Biochemist: This site on a HIT domain-containing protein mixes greasy side chains with charged ones, many on loops. How does a nanobody cover the former while accommodating the latter?

The target is: MECVFCKIAAGEIPCHKVFEDDGFLAFLDITPRNPGHVLVIPKKHYRWVWDVPDIGAYFTAVGKIANALRRAMGTEWVVSAVFGEEVVHAHVWLVPRFSGDGHGGSLDPGNVKKISADEMKEIAEKIRERL

The starting nanobody is: EVQLVESGGGLVQAGGSLRLFCAASGFTFSKYNMAWLRQAPGKRREWVALIATTDLALYADSVKDRFTISRDNAKNTVSLQMNSLKPEDTAIYFCARINKQLLDLWGQGTQVTVSS

Backbone model:
Amino acid sequence: MECVFCKIAAGEIPCHKVFEDDGFLAFLDITPRNPGHVLVIPKKHYRWVWDVPDIGAYFTAVGKIANALRRAMGTEWVVSAVFGEEVVHAHVWLVPRFSGDGHGGSLDPGNVKKISADEMKEIAEKIRERL
Amino acid sequence: EVQLVESGGGLVQAGGSLRLFCAASGFTFSKYNMAWLRQAPGKRREWVALIATTDLALYADSVKDRFTISRDNAKNTVSLQMNSLKPEDTAIYFCARINKQLLDLWGQGTQVTVSS
């Protein structure tokens, strides 16, 4: 089986990229739970977030992206989550939250929003501009 | 019985158009993101287009603005409209299922040949 996140990190699959450095890549989730839902991944394949050797650098990148999201999306409330049971490449979710967004007090992973291709492109540009 | 079957390939002149179809069976089609990939003679398989369960689509730069991926959840099909075809588009085109960010199901492929 081929890991889609590895292919995205290698540039073989397109994405709405919002951040990249030597170790990490961030891009918009194409089944977003809200506008600006970002995935932050190591470019190398690690099974779990906790396997990433320089975990401090990883979460420094996560923090930088989260603050760019707050500015770009006009909300201070950004939920972070580390899942991993089903997707076998380490990833951190960053999901901007809005009043009345349907997620309740935490995050509903089943609550997927329809966001147009043009809006996805605009969101990615806004986030990149606020890094 | 879980399978993907591609169709619609053939020979077409450069500048022409072709529409590929992928019929899915044996699984809940509407729950999966889907992709088209292609493999040209002597080259690695490459991504062409991807479509989310929400109909959001992504394209390789080489086909952007010429190809359109779409899905019909009622018919369990994914299609790829290919316009302004170039000889470089000649390849076997494969439909694939994305399950939890893995390509875990593939079709047999359909040949597209674009002549000068």

Structural biologist: Every verdict on binding comes from a prediction, with structures and outcomes alike computed rather than measured. Numbering runs sequentially along each chain, not by an antibody scheme, and all swaps are in the binder.

Biochemist: Tell me whether Leu50→Tyr affects binding.

Structural biologist: It doesn't appear to; predicted binding is about the same. In CDR2, leucine grazes the target's Ile13 and Ile30. Tyrosine rests against Ile30, but the binder's framework Trp47 loses contact with target Val4, so the changes may cancel. The starting design remains the incumbent.

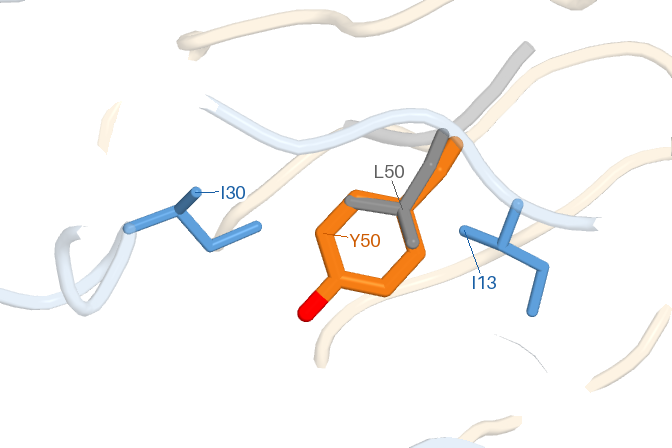
Leu50→Tyr beside target Ile13 and Ile30, with the old side chain gray, the new one orange and target residues blue. Dashes in these pictures mark polar contacts in a single prediction; the discussion ignores those that don't recur across predictions.

Biochemist: If we swap in Asn33→Thr/Thr53→Ile, does the binder hold on any differently?

Structural biologist: Yes, it is predicted to hold on better. In CDR1, position 33 gives up glancing contacts with target Ile30 and Thr31. In CDR2, Ile53 settles against Thr31, which threonine only brushed, and binder Thr54 joins it. The added nonpolar surface may help, though neither swap is tested alone. Both enter the incumbent.

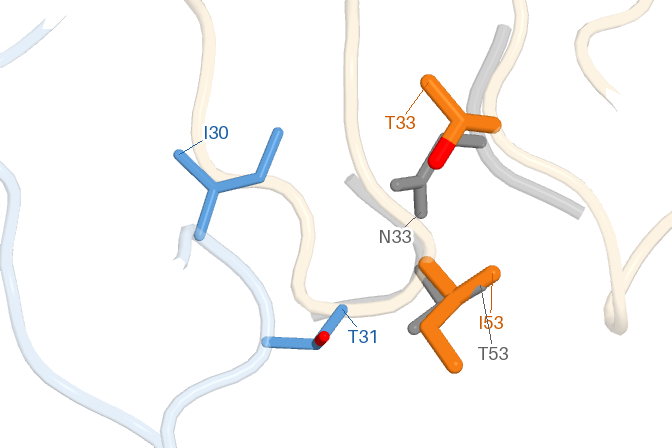
Asn33→Thr/Thr53→Ile with target Ile30 and Thr31.

Biochemist: Would you expect Ile98→Lys/Leu102→Asn to help engagement?

Structural biologist: No, I'd expect it to hinder engagement severely. In CDR3, Ile98 covers target Val4, while Leu102 lies against target Met1, Cys3 and Val88. The variant cannot be placed reliably. Putting a charge and an amide against those nonpolar groups is plausibly costly, but I can't apportion the blame.

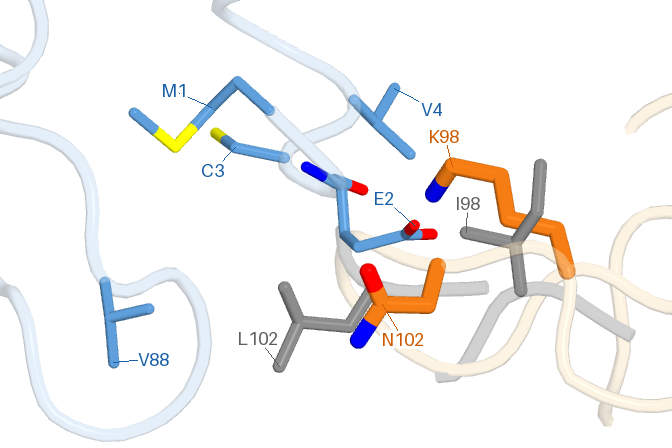
Ile98→Lys/Leu102→Asn with target Met1, Cys3, Val4 and Val88.

Biochemist: Quick sanity check on Leu103→Tyr: gain, loss, or wash?

Structural biologist: A large predicted loss. Leu103, in CDR3, makes a main-chain hydrogen bond with the backbone of target Glu2. With tyrosine, no trustworthy arrangement emerges; perhaps the ring is too bulky where the chains pair.

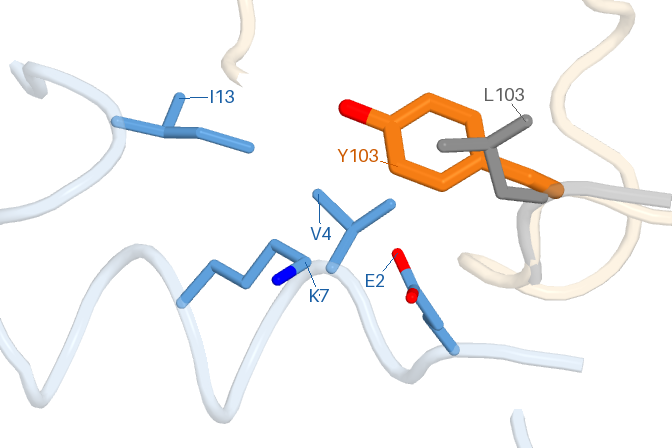
Leu103→Tyr with target Glu2, Val4, Lys7 and Ile13.

Biochemist: Tell me whether Ala52→Leu/Asp55→Thr affects binding.

Structural biologist: It seems to: predicted binding weakens sharply. In the incumbent's CDR2, Ala52 touches target Ile30 and Asp55 forms a salt bridge with target Lys114. Leucine may crowd the site, and threonine lacks the charge, but the variant's placement is uncertain and either could be responsible.

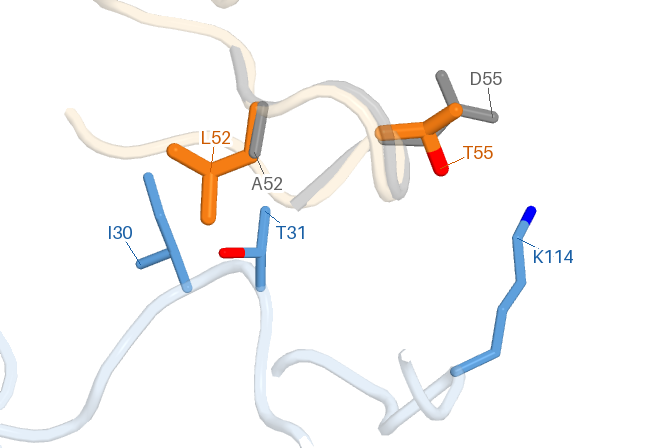
Ala52→Leu/Asp55→Thr laid onto the earlier design's pose, with target Ile30, Thr31 and Lys114.

Biochemist: With Leu58→Phe/Lys100→Arg, does the binder hold on differently?

Structural biologist: Yes, it is predicted to lose much of its hold. Leu58 in CDR2 nestles among target Pro14, His16 and Ile30, and Lys100 in CDR3 leans on target Glu86. Both replacements keep the general chemistry but add bulk. Without a dependable model of the complex, this round can't separate their effects.

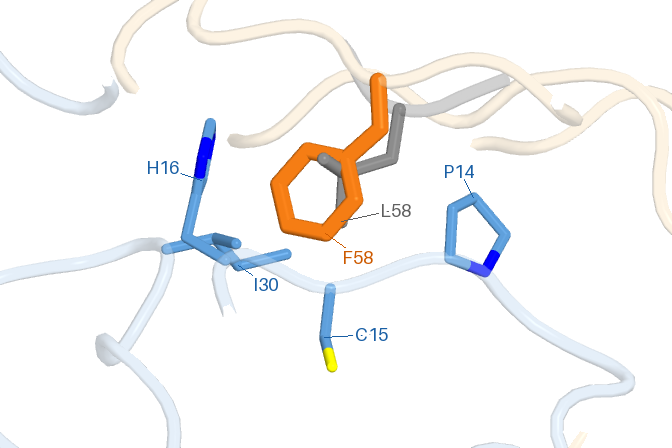
Leu58→Phe with target Pro14, Cys15, His16 and Ile30.

Biochemist: Would you expect Leu103→Glu/Asp104→Gly to help?

Structural biologist: No, it is expected to hinder engagement. Position 103 loses its backbone bond to target Glu2, and glycine gives up aspartate's contact with target Met1. Binder Gln101 also loses its backbone bond to target Val4, while binder Thr54 lets go of target Ile30 and Thr31. The disturbance seems to spread beyond CDR3.

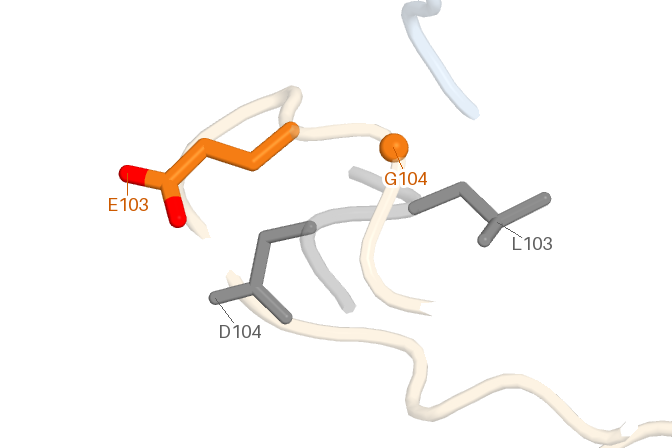
Leu103→Glu/Asp104→Gly, with the old binder laid onto the new pose and no target residue near enough to draw.

Biochemist: Leu103→Ile: gain, loss, or wash?

Structural biologist: A predicted loss. Isoleucine only skims target Glu2, without the backbone bond. It is as greasy as leucine, so branching next to the main chain may be the trouble.

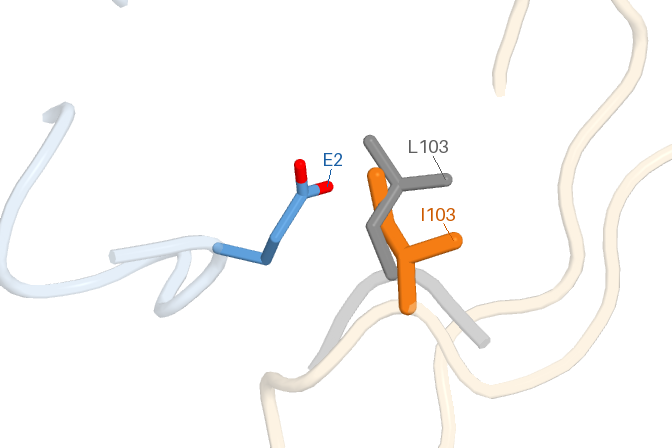
Leu103→Ile with target Glu2.

Biochemist: Tell me whether Leu58→Phe alone affects binding.

Structural biologist: It seems to: computed binding is far weaker. Leucine's fit against target Pro14, His16 and Ile30 gives way to a complex that can't be modelled with confidence. This swap is damaging even without Arg100, perhaps because a rigid ring fits poorly there.

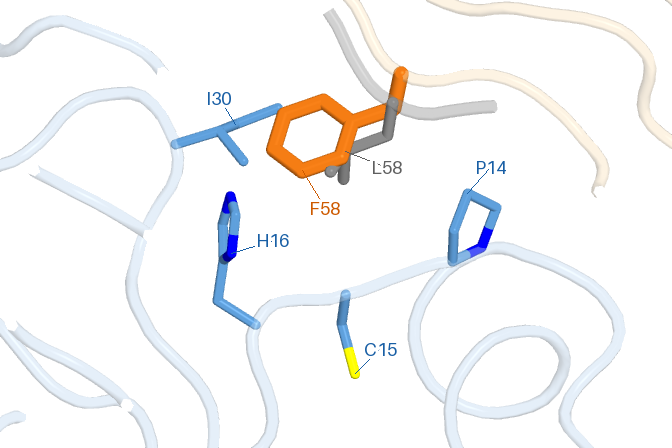
Leu58→Phe beside target Pro14, Cys15, His16 and Ile30.

Biochemist: If we swap in Leu103→Val, does the hold change?

Structural biologist: Yes, the predicted hold weakens. The backbone bond to target Glu2 survives, so the contacts don't explain it. Valine does share isoleucine's early branch, which may suit this position less well.

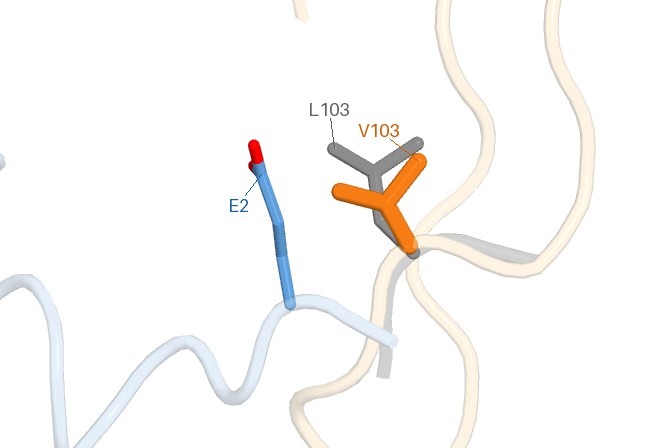
Leu103→Val with target Glu2.

Biochemist: Would you expect Leu102→Met to help engagement?

Structural biologist: Yes, I'd expect it to help. Methionine keeps leucine's contacts with target Met1 and Cys3, and trades Val88 for Glu2. Its flexible, unbranched chain may follow the target's N-terminus more closely while staying nonpolar. Met102 joins the incumbent.

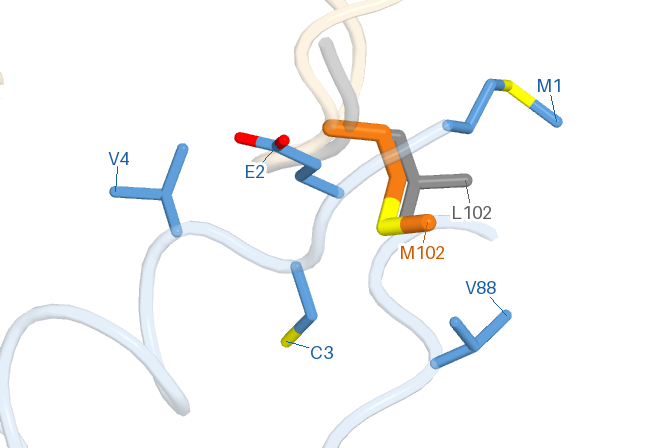
Leu102→Met with target Met1, Glu2, Cys3 and Val88.

Biochemist: Quick check on Leu103→Glu by itself: gain, loss, or wash?

Structural biologist: A large computed loss. Glutamate keeps the backbone bond to target Glu2 and even gains a salt bridge with target Lys7, but loses the packing against Glu2 that leucine has in this incumbent. The ion pair may not repay the cost of drawing a carboxylate out of water.

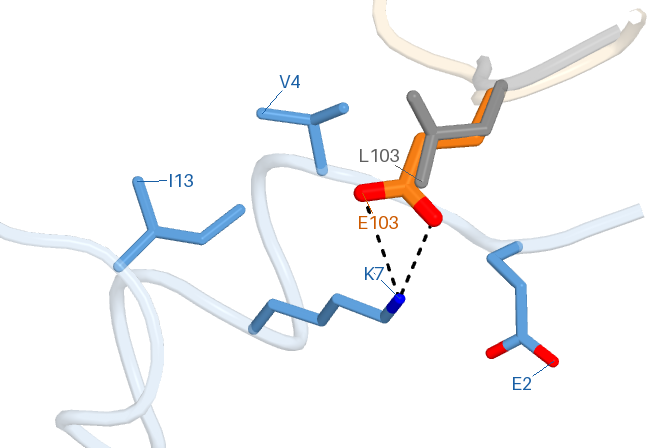
Leu103→Glu with target Glu2, Val4, Lys7 and Ile13.

Biochemist: Tell me whether Ala52→Gly affects binding.

Structural biologist: It seems to: predicted binding improves. Without the methyl, position 52 hardly reaches target Ile30. Binder Thr54 now rests on target Lys114, giving up target Thr31 and a hydrogen bond to Ile30's backbone. The contacts show no obvious net gain, though glycine may let CDR2 settle more comfortably. Gly52 is carried forward.

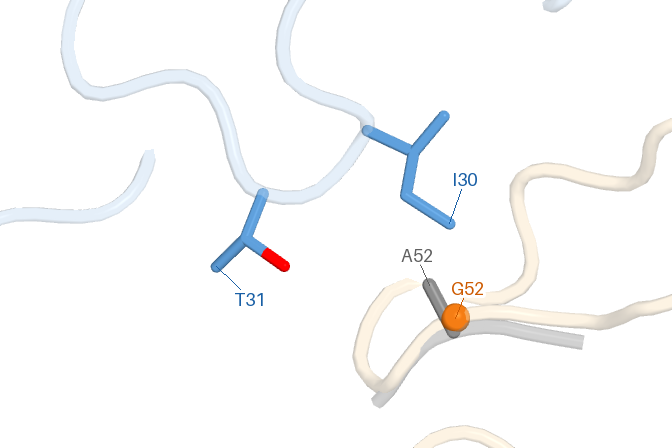
Ala52→Gly with target Ile30 and Thr31.

Biochemist: With Leu58→Tyr, does the binder hold on any differently?

Structural biologist: Yes, its modelled hold is far weaker. Tyrosine still meets target His16 and Ile30, but loses leucine's contacts with Pro14 and Cys15. As with phenylalanine, a flat ring seems a poor match for this patch.

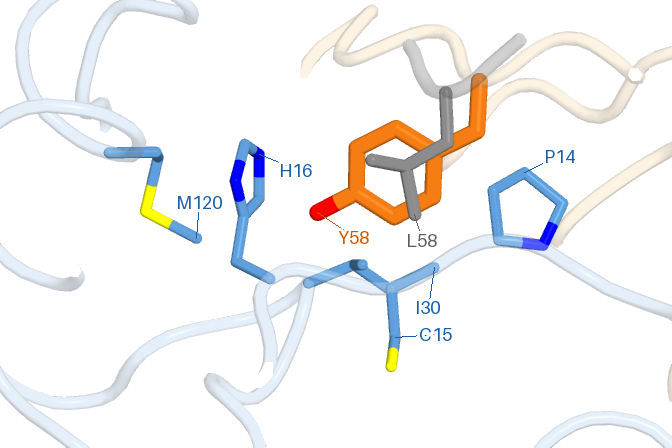
Leu58→Tyr with target Pro14, Cys15, His16, Ile30 and Met120.

Biochemist: Would you expect Gly52→Pro to help?

Structural biologist: No, it is predicted to hinder engagement greatly. Proline presses on target Ile30, and binder Thr54 leaves target Lys114 to return to Thr31 and the Ile30 backbone. Those contacts resemble alanine's, so they don't explain so large a drop; proline's constrained backbone may strain the loop.

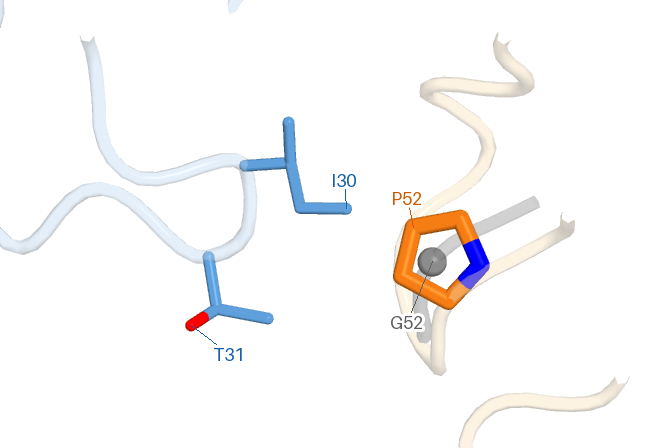
Gly52→Pro with target Ile30 and Thr31.

Biochemist: Lys100→Arg/Met102→Arg: gain, loss, or wash?

Structural biologist: A predicted loss. Arg100 touches target Glu86 as lysine does, while Arg102 keeps target Met1 but loses Glu2 and Cys3. That hints at poorer packing at 102, although this round doesn't isolate it.

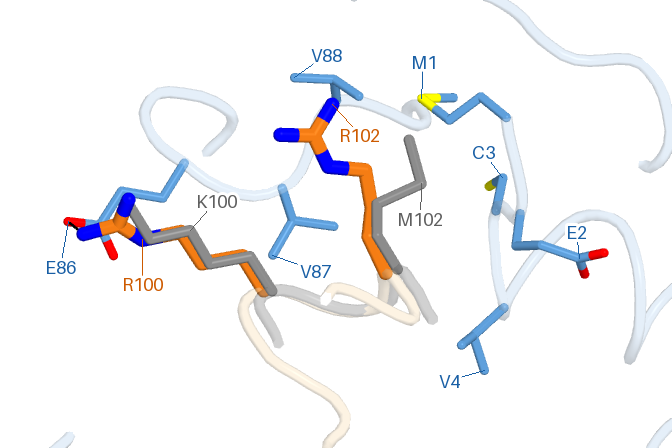
Lys100→Arg/Met102→Arg with target Met1, Glu2, Cys3 and Glu86.

Biochemist: Tell me whether Asp104→Tyr affects binding.

Structural biologist: It seems to: predicted binding falls steeply. This CDR3 aspartate lies against target Met1, whereas tyrosine finds no lasting partner. Binder Met102 picks up target Val88, apparently without compensating. Either aspartate's compactness or its charge could matter.

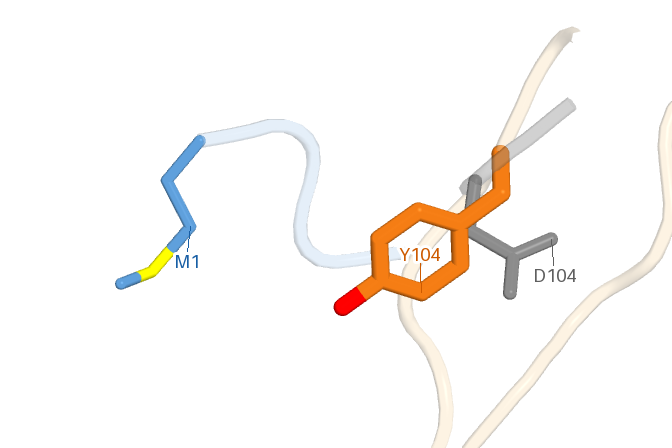
Asp104→Tyr with target Met1.

Biochemist: Which design comes out best overall?

Structural biologist: The incumbent carrying Asn33→Thr/Ala52→Gly/Thr53→Ile/Leu102→Met. It is predicted to bind far better than the start, and its interface is modelled with confidence.

Its sequence is: EVQLVESGGGLVQAGGSLRLFCAASGFTFSKYTMAWLRQAPGKRREWVALIGITDLALYADSVKDRFTISRDNAKNTVSLQMNSLKPEDTAIYFCARINKQMLDLWGQGTQVTVSS

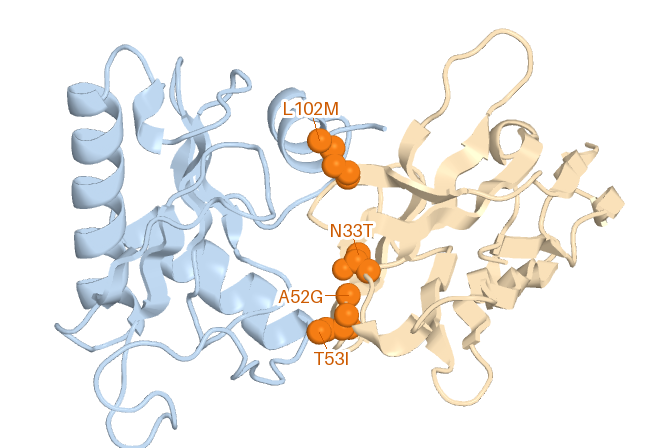
The whole final complex, with the target pale blue, the binder pale orange and side chains that differ from the start as orange spheres.

Biochemist: So what does this target want from a binder?

Structural biologist: The predictions favor a CDR3 that pairs with the target's N-terminal backbone, through binder Gln101 to target Val4 and binder Leu103 to target Glu2. Although that bond uses the main chain, leucine at 103 outperforms tyrosine, glutamate, isoleucine and valine. At 102 they prefer flexible, nonpolar methionine. They support keeping Asp104 rather than tyrosine against target Met1. Binder Ile98 on target Val4 and binder Lys100 on target Glu86 also stay, though both are tested only in paired swaps.

In CDR2, they favor glycine at 52 and aliphatic side chains around target Ile30 and Thr31: Leu58, the untested Leu56, and Ile53, whose gain comes jointly with Thr33. The framework adds Trp47 against target Ile13 and a salt bridge from Arg44 to target Glu12, neither probed by a swap. Above all, the predictions argue against aromatic rings at 58, proline at 52, and new charges in place of CDR3's nonpolar side chains, even when a salt bridge is on offer.